Biochemist: The target is a bacterial HEPN AbiU2-like domain-containing protein: MDFISHKFHGSFDSYQNLDEINFSIIPTGLKKLSFFEDDVFLGMQAMNVGLVDQLITQYEYTLLREYNEIERTPDSTMAVSALSQMWIYAVYEVLRMWRDRKFEFEKLQRNGGIKPKISSMVDDPQNLTVEIRKEQMLRFQNDAKYRERINNVWDGIEEIFRAIELLRINLAKHCAPGKDNIIPRSPGYARINDWCGAMDYQLIDKNKNYTEIDGDRYYTYLNRRDIADALRNFIIGFSD

The starting minibinder is: DFDDFDDLDGDEDDTSPEGDERKARAIYFTLEMSYLALLALEQSGDEELREEHMEDFGRFLAVADRFFERVAAK

Structure prediction before any mutation:
């Protein structure tokens, strides 16, 4: 059962307490993935989202404590929400850039275009990312283990990428395109999660009736912390 | 595929005015995230990770400066 489908299944999700979370996993783990490990521009962005996860998670628990104490929306809610939205867009961009590079390299290899592409890329002694990208293309062409590792990374993050896309669409206040059965219910509307303090966004499954069937629900919630925990779990489970 | 909803979704090699604008926005956004990451590192006390971040940030700034020099020369 994939990450998103699991949230509709009726299982109770639990969140670790703040002092149980190993915040170093995401920044160090993302930095070690293919493309990020040797490209300073991409790797910097990947490390940043991992590091900022710690800061925002701490603010979310502070927000939750305040919310429980005063029984109304705390004044800090807008600031925490703004930081959370910023993080969601950053994670989307990081994962999208990784995906796009994989797909570009695959397309070039299929069409015999890697060497012509490298020949067209102008060297810049002050911008080593061009040279690193050329080296990655050559390695992609010539090293089957490199290609296999890249495929294994995509297999592990594809469902996380789908989840972050749904959050991004919800934040943009757009309806989801019609090719996915799981869509935002109330785009742009969110509530403070009672367990972790993150902003919950509601999703619905278009294929389910409002009547409960076999413990499954037609709606669920997705939040920033779900994405961070999924990233952490992927990194822990990914050997290499 | 929903990546059509983000202004940051451009081709990495696009040097048109629209491509330059997207790259500039990505650079500014990365600078903002880097500041927040520094705050997180100050709280964590992980000196090795902080040093790695500072080295990468310096290299990122060189890339960004080169980009803005090219845009300004147009």
């Amino acid at each position: 059962m994939d990450f998103i489908s699991h949230k509709f299944h009726g299982s109770f999700d639990s969140y670790q307490n703040l002092d149980e979370i190993n915040f170093s996993i995401i920044p160090t783990g993302l930095k070690k993935l293919s493309f990020f490990e040797d490209d300073v521009f991409l790797g910097m962005q990947a490390m940043n989202v991992g590091l900022v996860d710690q800061l925002i998670t701490q603010y979310e628990y502070t927000l939750l404590r305040e919310y429980n104490e005063i029984e109304r929306t705390p004044d800090s809610t807008m600031a925490v929400s703004a930081l959370s939205q910023m993080w969601i867009y950053a994670v989307y961009e990081v994962l999208r850039m990784w995906r796009d590079r994989k797909f570009e390299f695959e397309k070039l290899q299929r069409n015999g275009g890697i060497k012509p592409k490298i020949s067209s890329m102008v060297d810049d002694p002050q911008n080593l990312t061009v040279e690193i990208r050329k080296e990655q293309m050559l390695r992609f062409q010539n090293d089957a283990k490199y290609r296999e590792r890249i495929n294994n990374v995509w297999d592990g993050i594809e469902e996380i990428f789908r989840a972050i896309e749904l959050l991004r669409i919800n934040l943009a206040k757009h309806c989801a395109p019609g090719k996915d059965n799981i869509i935002p219910r109330s785009p742009g509307y969110a509530r403070i999660n009672d367990w972790c303090g993150a902003m919950d966004y509601q999703l619905i499954d278009k294929n389910k009736n409002y009547t409960e069937i076999d413990g499954d629900r037609y709606y669920t919630y997705l939040n920033r912390r779900d994405i961070a925990d999924a990233l952490r779990n992927f990194i822990i489970g990914f050997s290499d | 595929d929903f990546d059509d909803f983000d202004d940051l979704d451009g081709d990495e090699d696009d040097t048109s005015p629209e491509g330059d604008e997207r790259k500039a926005r990505a650079i500014y956004f990365t600078l903002e995230m880097s500041y927040l990451a520094l705050l997180a590192l100050e709280q964590s006390g992980d000196e090795e990770l902080r040093e790695e971040h500072m080295e990468d940030f310096g290299r990122f700034l060189a890339v960004a400066d080169r980009f803005f020099e090219r845009v300004a020369a147009k």

Structural biologist: All structures and binding outcomes here are predictions from modelled complexes, not measurements.

Biochemist: Binder E32, in helix 1, rests against target M86. What is the verdict on E32A: tighter, looser or the same?

Structural biologist: About the same in prediction, so E32 stays. Alanine only grazes M86, suggesting that the glutamate's contact contributes little.

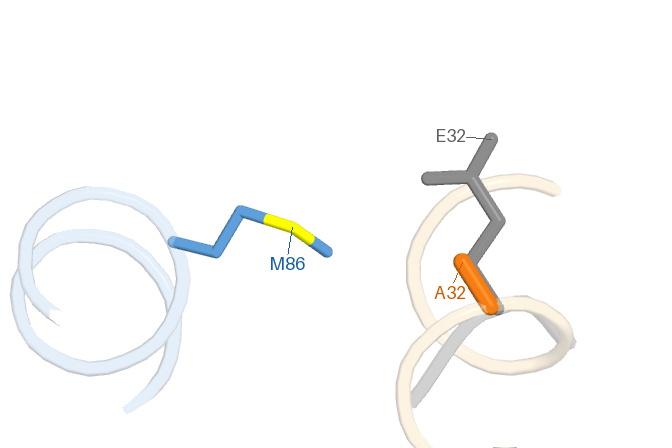
E32A beside target M86, with the old side chain gray, the new one orange and target residues blue. In every panel, a dashed line is a polar contact in that particular model; the text follows the consensus of the predictions, so the two can differ.

Biochemist: Binder loop residue D9 has no stable target contact. Should D9F bind worse than the working design?

Structural biologist: No, it is predicted to bind better, and D9F is kept. Phenylalanine lies against target Q45, E93 and M97, with a backbone hydrogen bond to E93. Burying a ring where there was an idle charge may help, though neighbouring contacts also change.

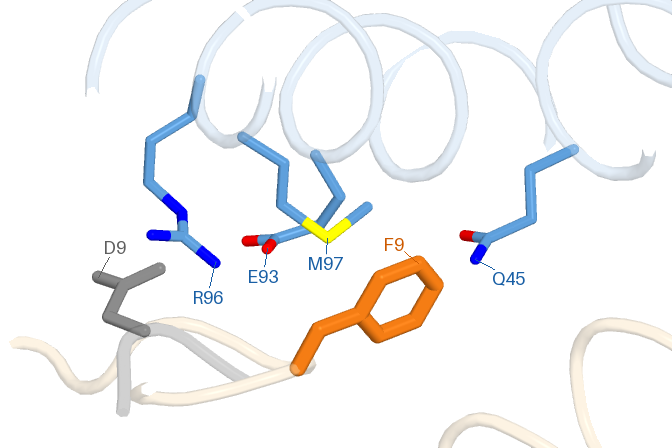
D9F near target Q45, E93, R96 and M97, with the old binder overlaid on the new pose.

Biochemist: Binder A37, in helix 1, sits against target N48 and L51, while binder R66, in helix 2, brushes target P125 and Q126. What do A37N and R66H together do to affinity?

Structural biologist: They lower predicted affinity sharply, so neither is kept. The binder cannot be placed reliably, leaving no contacts to interpret. Asparagine may crowd alanine's snug site, but the replacements are not separated.

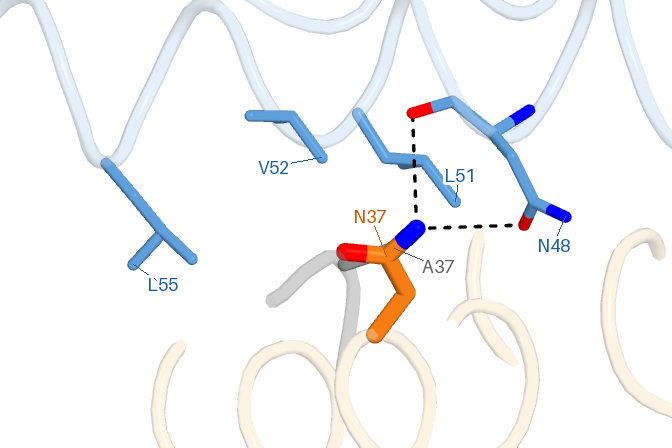
A37N among target N48, L51, V52 and L55.

Biochemist: Binder F57, in helix 2, touches target M44. Is F57M a stronger or weaker binder than the working design?

Structural biologist: Neither; modelled binding is about equivalent, and F57 stays. Methionine also reaches M44, so another hydrophobic side chain apparently serves.

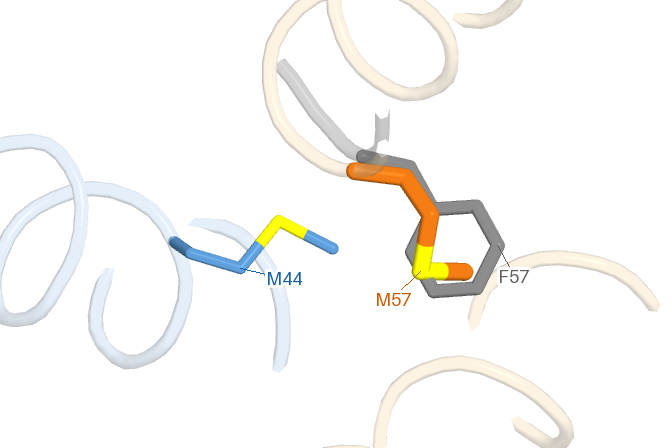
F57M beside target M44.

Biochemist: Binder loop residue D7 hydrogen-bonds to target Y92 and forms salt bridges with R96 and R168, but lies near the target's acidic E93. Is D7L tighter or looser?

Structural biologist: Neither; predicted affinity roughly matches, so D7 remains. Leucine retains only contact with R96. Relief from repulsion may offset the lost polar bonds.

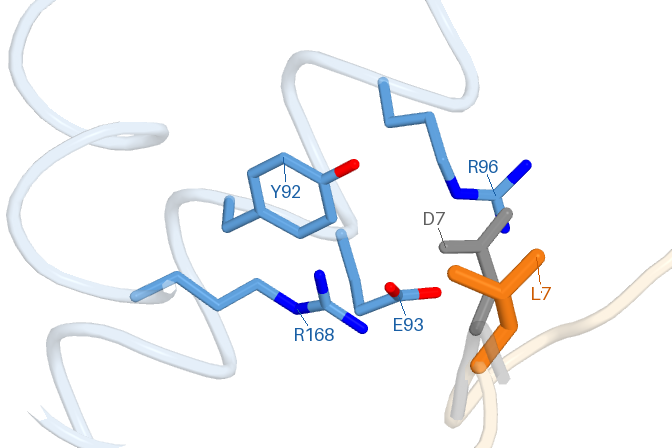
D7L among target Y92, E93, R96 and R168.

Biochemist: Binder R59, in helix 2, leans on target V40. Your verdict on R59S?

Structural biologist: Much the same computed binding, and R59 stays. Serine still touches V40, so arginine's length and charge seem dispensable.

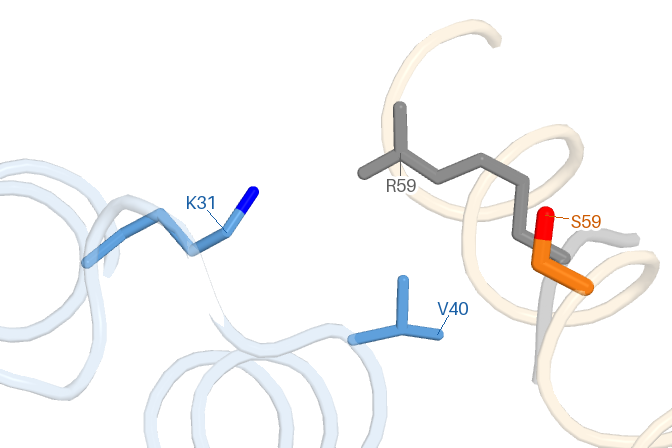
R59S near target K31 and V40.

Biochemist: Binder loop residue L8 lies against target E93 and makes a backbone hydrogen bond with it. Should L8R bind worse?

Structural biologist: No, it is expected to bind about as well, and L8 stays. Despite its opposite charge, arginine forms no lasting contact with E93 or elsewhere on the target. Leucine's contact is probably worth little.

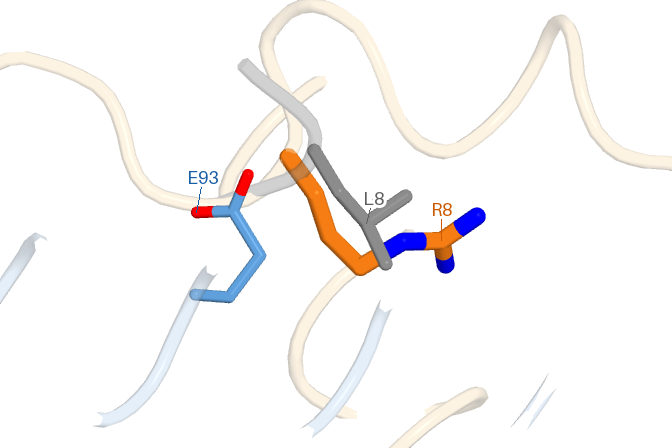
L8R near target E93.

Biochemist: What does L8K, replacing that same leucine beside target E93, do to affinity?

Structural biologist: It leaves predicted affinity essentially unchanged and is set aside. Lysine also finds no steady partner, perhaps because a flexible charged group is well satisfied in water.

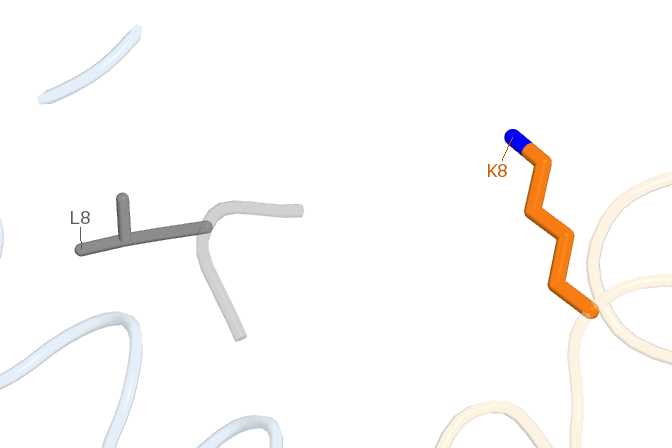
L8K with the old binder overlaid on the new pose and no target residue close enough to draw.

Biochemist: Binder F9 contacts target Q45, E93 and M97, and binder F60, in helix 2, covers target F41 and M44. Is F9S with F60G stronger or weaker?

Structural biologist: Far weaker in prediction, so both phenylalanines stay. The binder shifts, with serine just skimming target R99 and D100, and glycine scarcely reaching M44. Lost hydrophobic burial is a likely cause, and glycine may destabilize the helix, but neither replacement can be blamed alone.

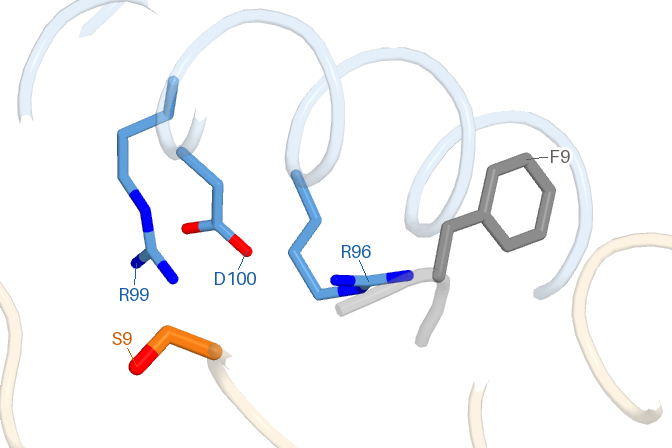
F9S near target R96, R99 and D100, with the old binder overlaid on the new pose.

Biochemist: Binder loop residue E12 forms a salt bridge with target R101 and touches R133, near the target's acidic D39 and E104. Binder R70, in helix 2, grazes target D124 and Q126. Is E12L with R70E tighter or looser?

Structural biologist: Looser, as modelled, and both are dropped. Neither new residue holds a target contact, and binder D13 loses its salt bridge to target K117. Lost charge pairing in the loop may be responsible, though R70E could contribute.

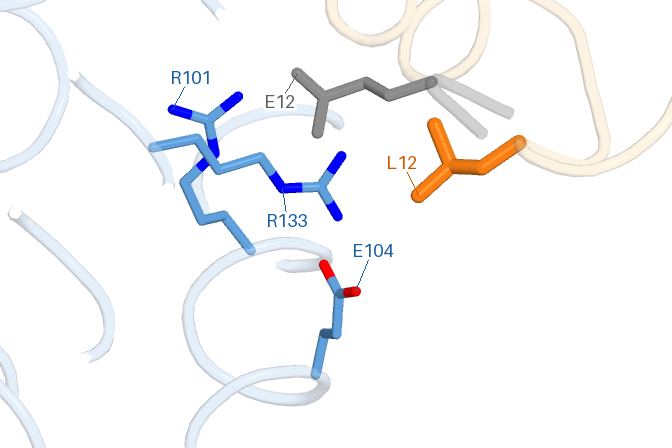
E12L near target R101, E104 and R133.

Biochemist: Binder D56, in helix 2, forms a salt bridge with target K31. Is D56R tighter, looser or the same?

Structural biologist: Tighter in prediction, so D56R joins D9F in the working design. Arginine hydrogen-bonds to the backbone of target K31 and F36. Its long reach to backbone oxygens plausibly outweighs the lost salt bridge.

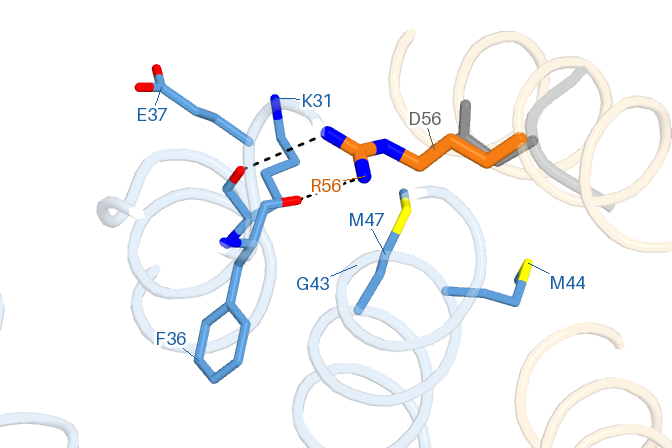
D56R among target K31, F36, E37, G43, M44 and M47.

Biochemist: Binder E52, in helix 2, touches target M47 and K31, forming a salt bridge with the latter. Should E52W bind worse?

Structural biologist: Yes, it is predicted to bind far worse, and E52 stays. Tryptophan touches both residues but cannot pair with the lysine's charge. Its bulk may also disturb the fit, since binder M33 loses target Q45 and V49, and binder H53 loses target M47.

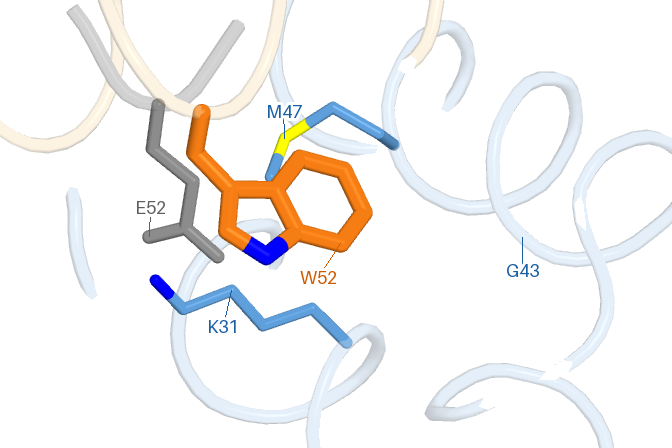
E52W beside target K31, G43 and M47.

Biochemist: Binder F9 now touches target E93 and M97, while binder R56 bonds to the target backbone at K31 and F36. What do F9D and R56E do to affinity?

Structural biologist: They leave computed affinity about unchanged, so F9 and R56 remain. Aspartate has no stable contact, while glutamate lies along target K31, M44 and M47 and forms a salt bridge with K31. That may compensate for the missing ring, but the contacts don't settle it. Neither earlier replacement appears indispensable.

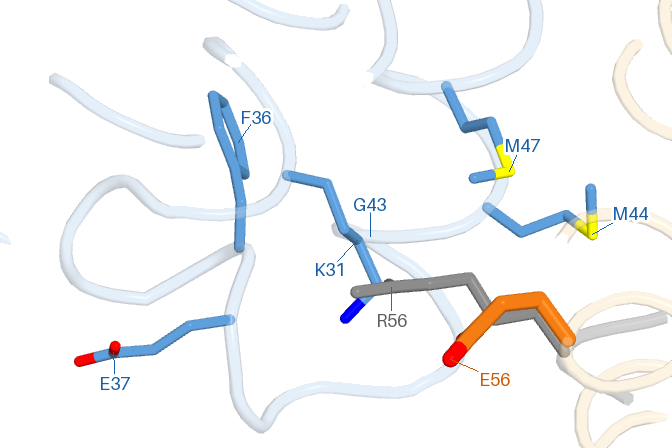
R56E among target K31, F36, E37, G43, M44 and M47.

Biochemist: Binder F57 meets target M44, and binder R66 meets target Q126. Is F57L with R66N stronger or weaker?

Structural biologist: A stronger binder in prediction, and both enter the working design. Leucine keeps the M44 contact, and asparagine lightly brushes target Q126 and N127. Binder M33 gains target W87, while binder L36 loses target M86. Subtle repacking may help, but the contacts offer no clear explanation, and neither replacement earns the credit alone.

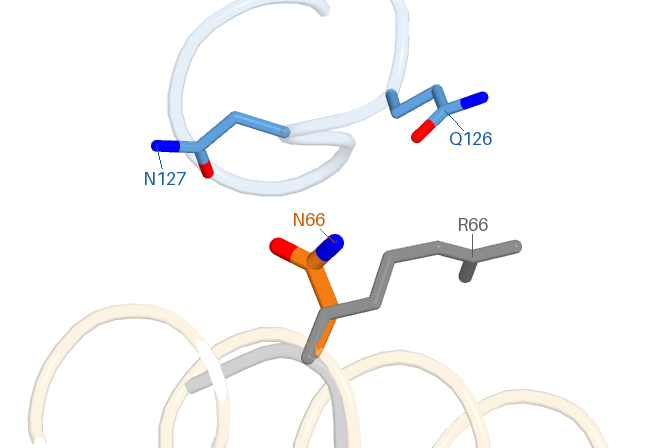
R66N near target Q126 and N127.

Biochemist: Binder L8 still rests against target E93. Relative to the working design, is L8F tighter or looser?

Structural biologist: Neither; expected affinity is similar, so L8 stays. Phenylalanine touches E93 and makes a backbone hydrogen bond with it, but the larger side chain seems to add little.

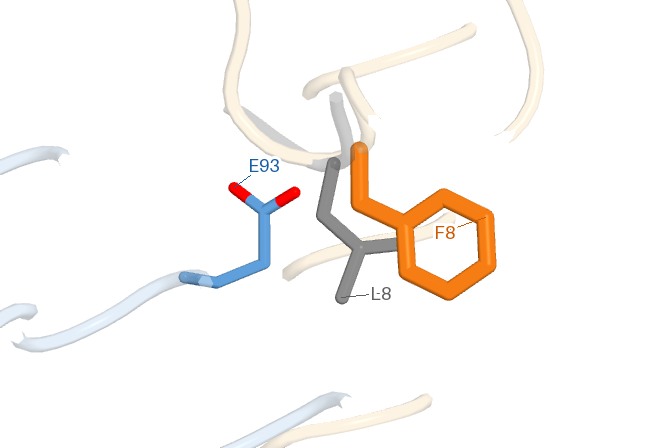
L8F beside target E93.

Biochemist: Which variant ranks best overall?

Structural biologist: The one carrying D9F, D56R, F57L and R66N, predicted to bind far better than the start, with a confidently modelled interface: DFDDFDDLFGDEDDTSPEGDERKARAIYFTLEMSYLALLALEQSGDEELREEHMERLGRFLAVADNFFERVAAK

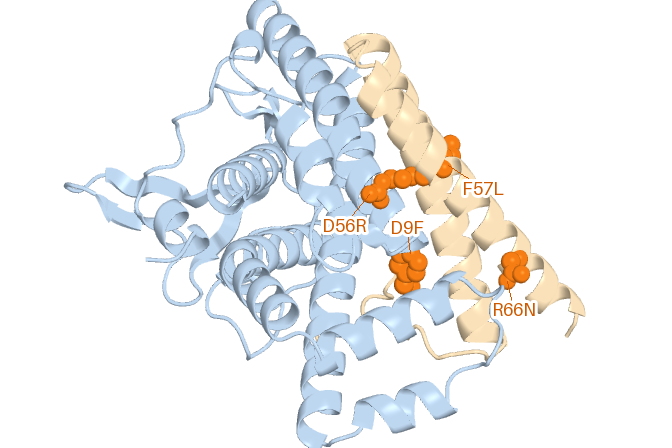
The final complex, with the target pale blue, the binder pale orange and side chains that differ from the start as orange spheres.

Biochemist: What does this target want from a binder?

Structural biologist: The predictions favor a largely hydrophobic face against the target's helices. Binder F29, M33, L36 and A37 cover a patch including target L51, V52, M86 and A90, while binder S34 and H53 hydrogen-bond to target N48. Apart from A37, those roles rest on modelled contacts alone. In helix 2, hydrophobic side chains at binder 57 and 60 suit target M44, with F60 also covering target F41.

Around that face, they favor glutamate at binder 52 for target K31, and a long polar side chain at binder 56: arginine reaching the target backbone, or possibly glutamate. In the binder's loop, phenylalanine at 9 helps near target M97, and acidic 12 and 13 appear to suit target R101, K117 and R133. Binder 7, 8, 32 and 59 tolerate the replacements tried without gain.

The predictions argue against tryptophan at binder 52. From paired replacements, and so less certainly, they also discourage enlarging A37, stripping the rings from F9 and F60 together, and giving up the loop's salt bridges around E12.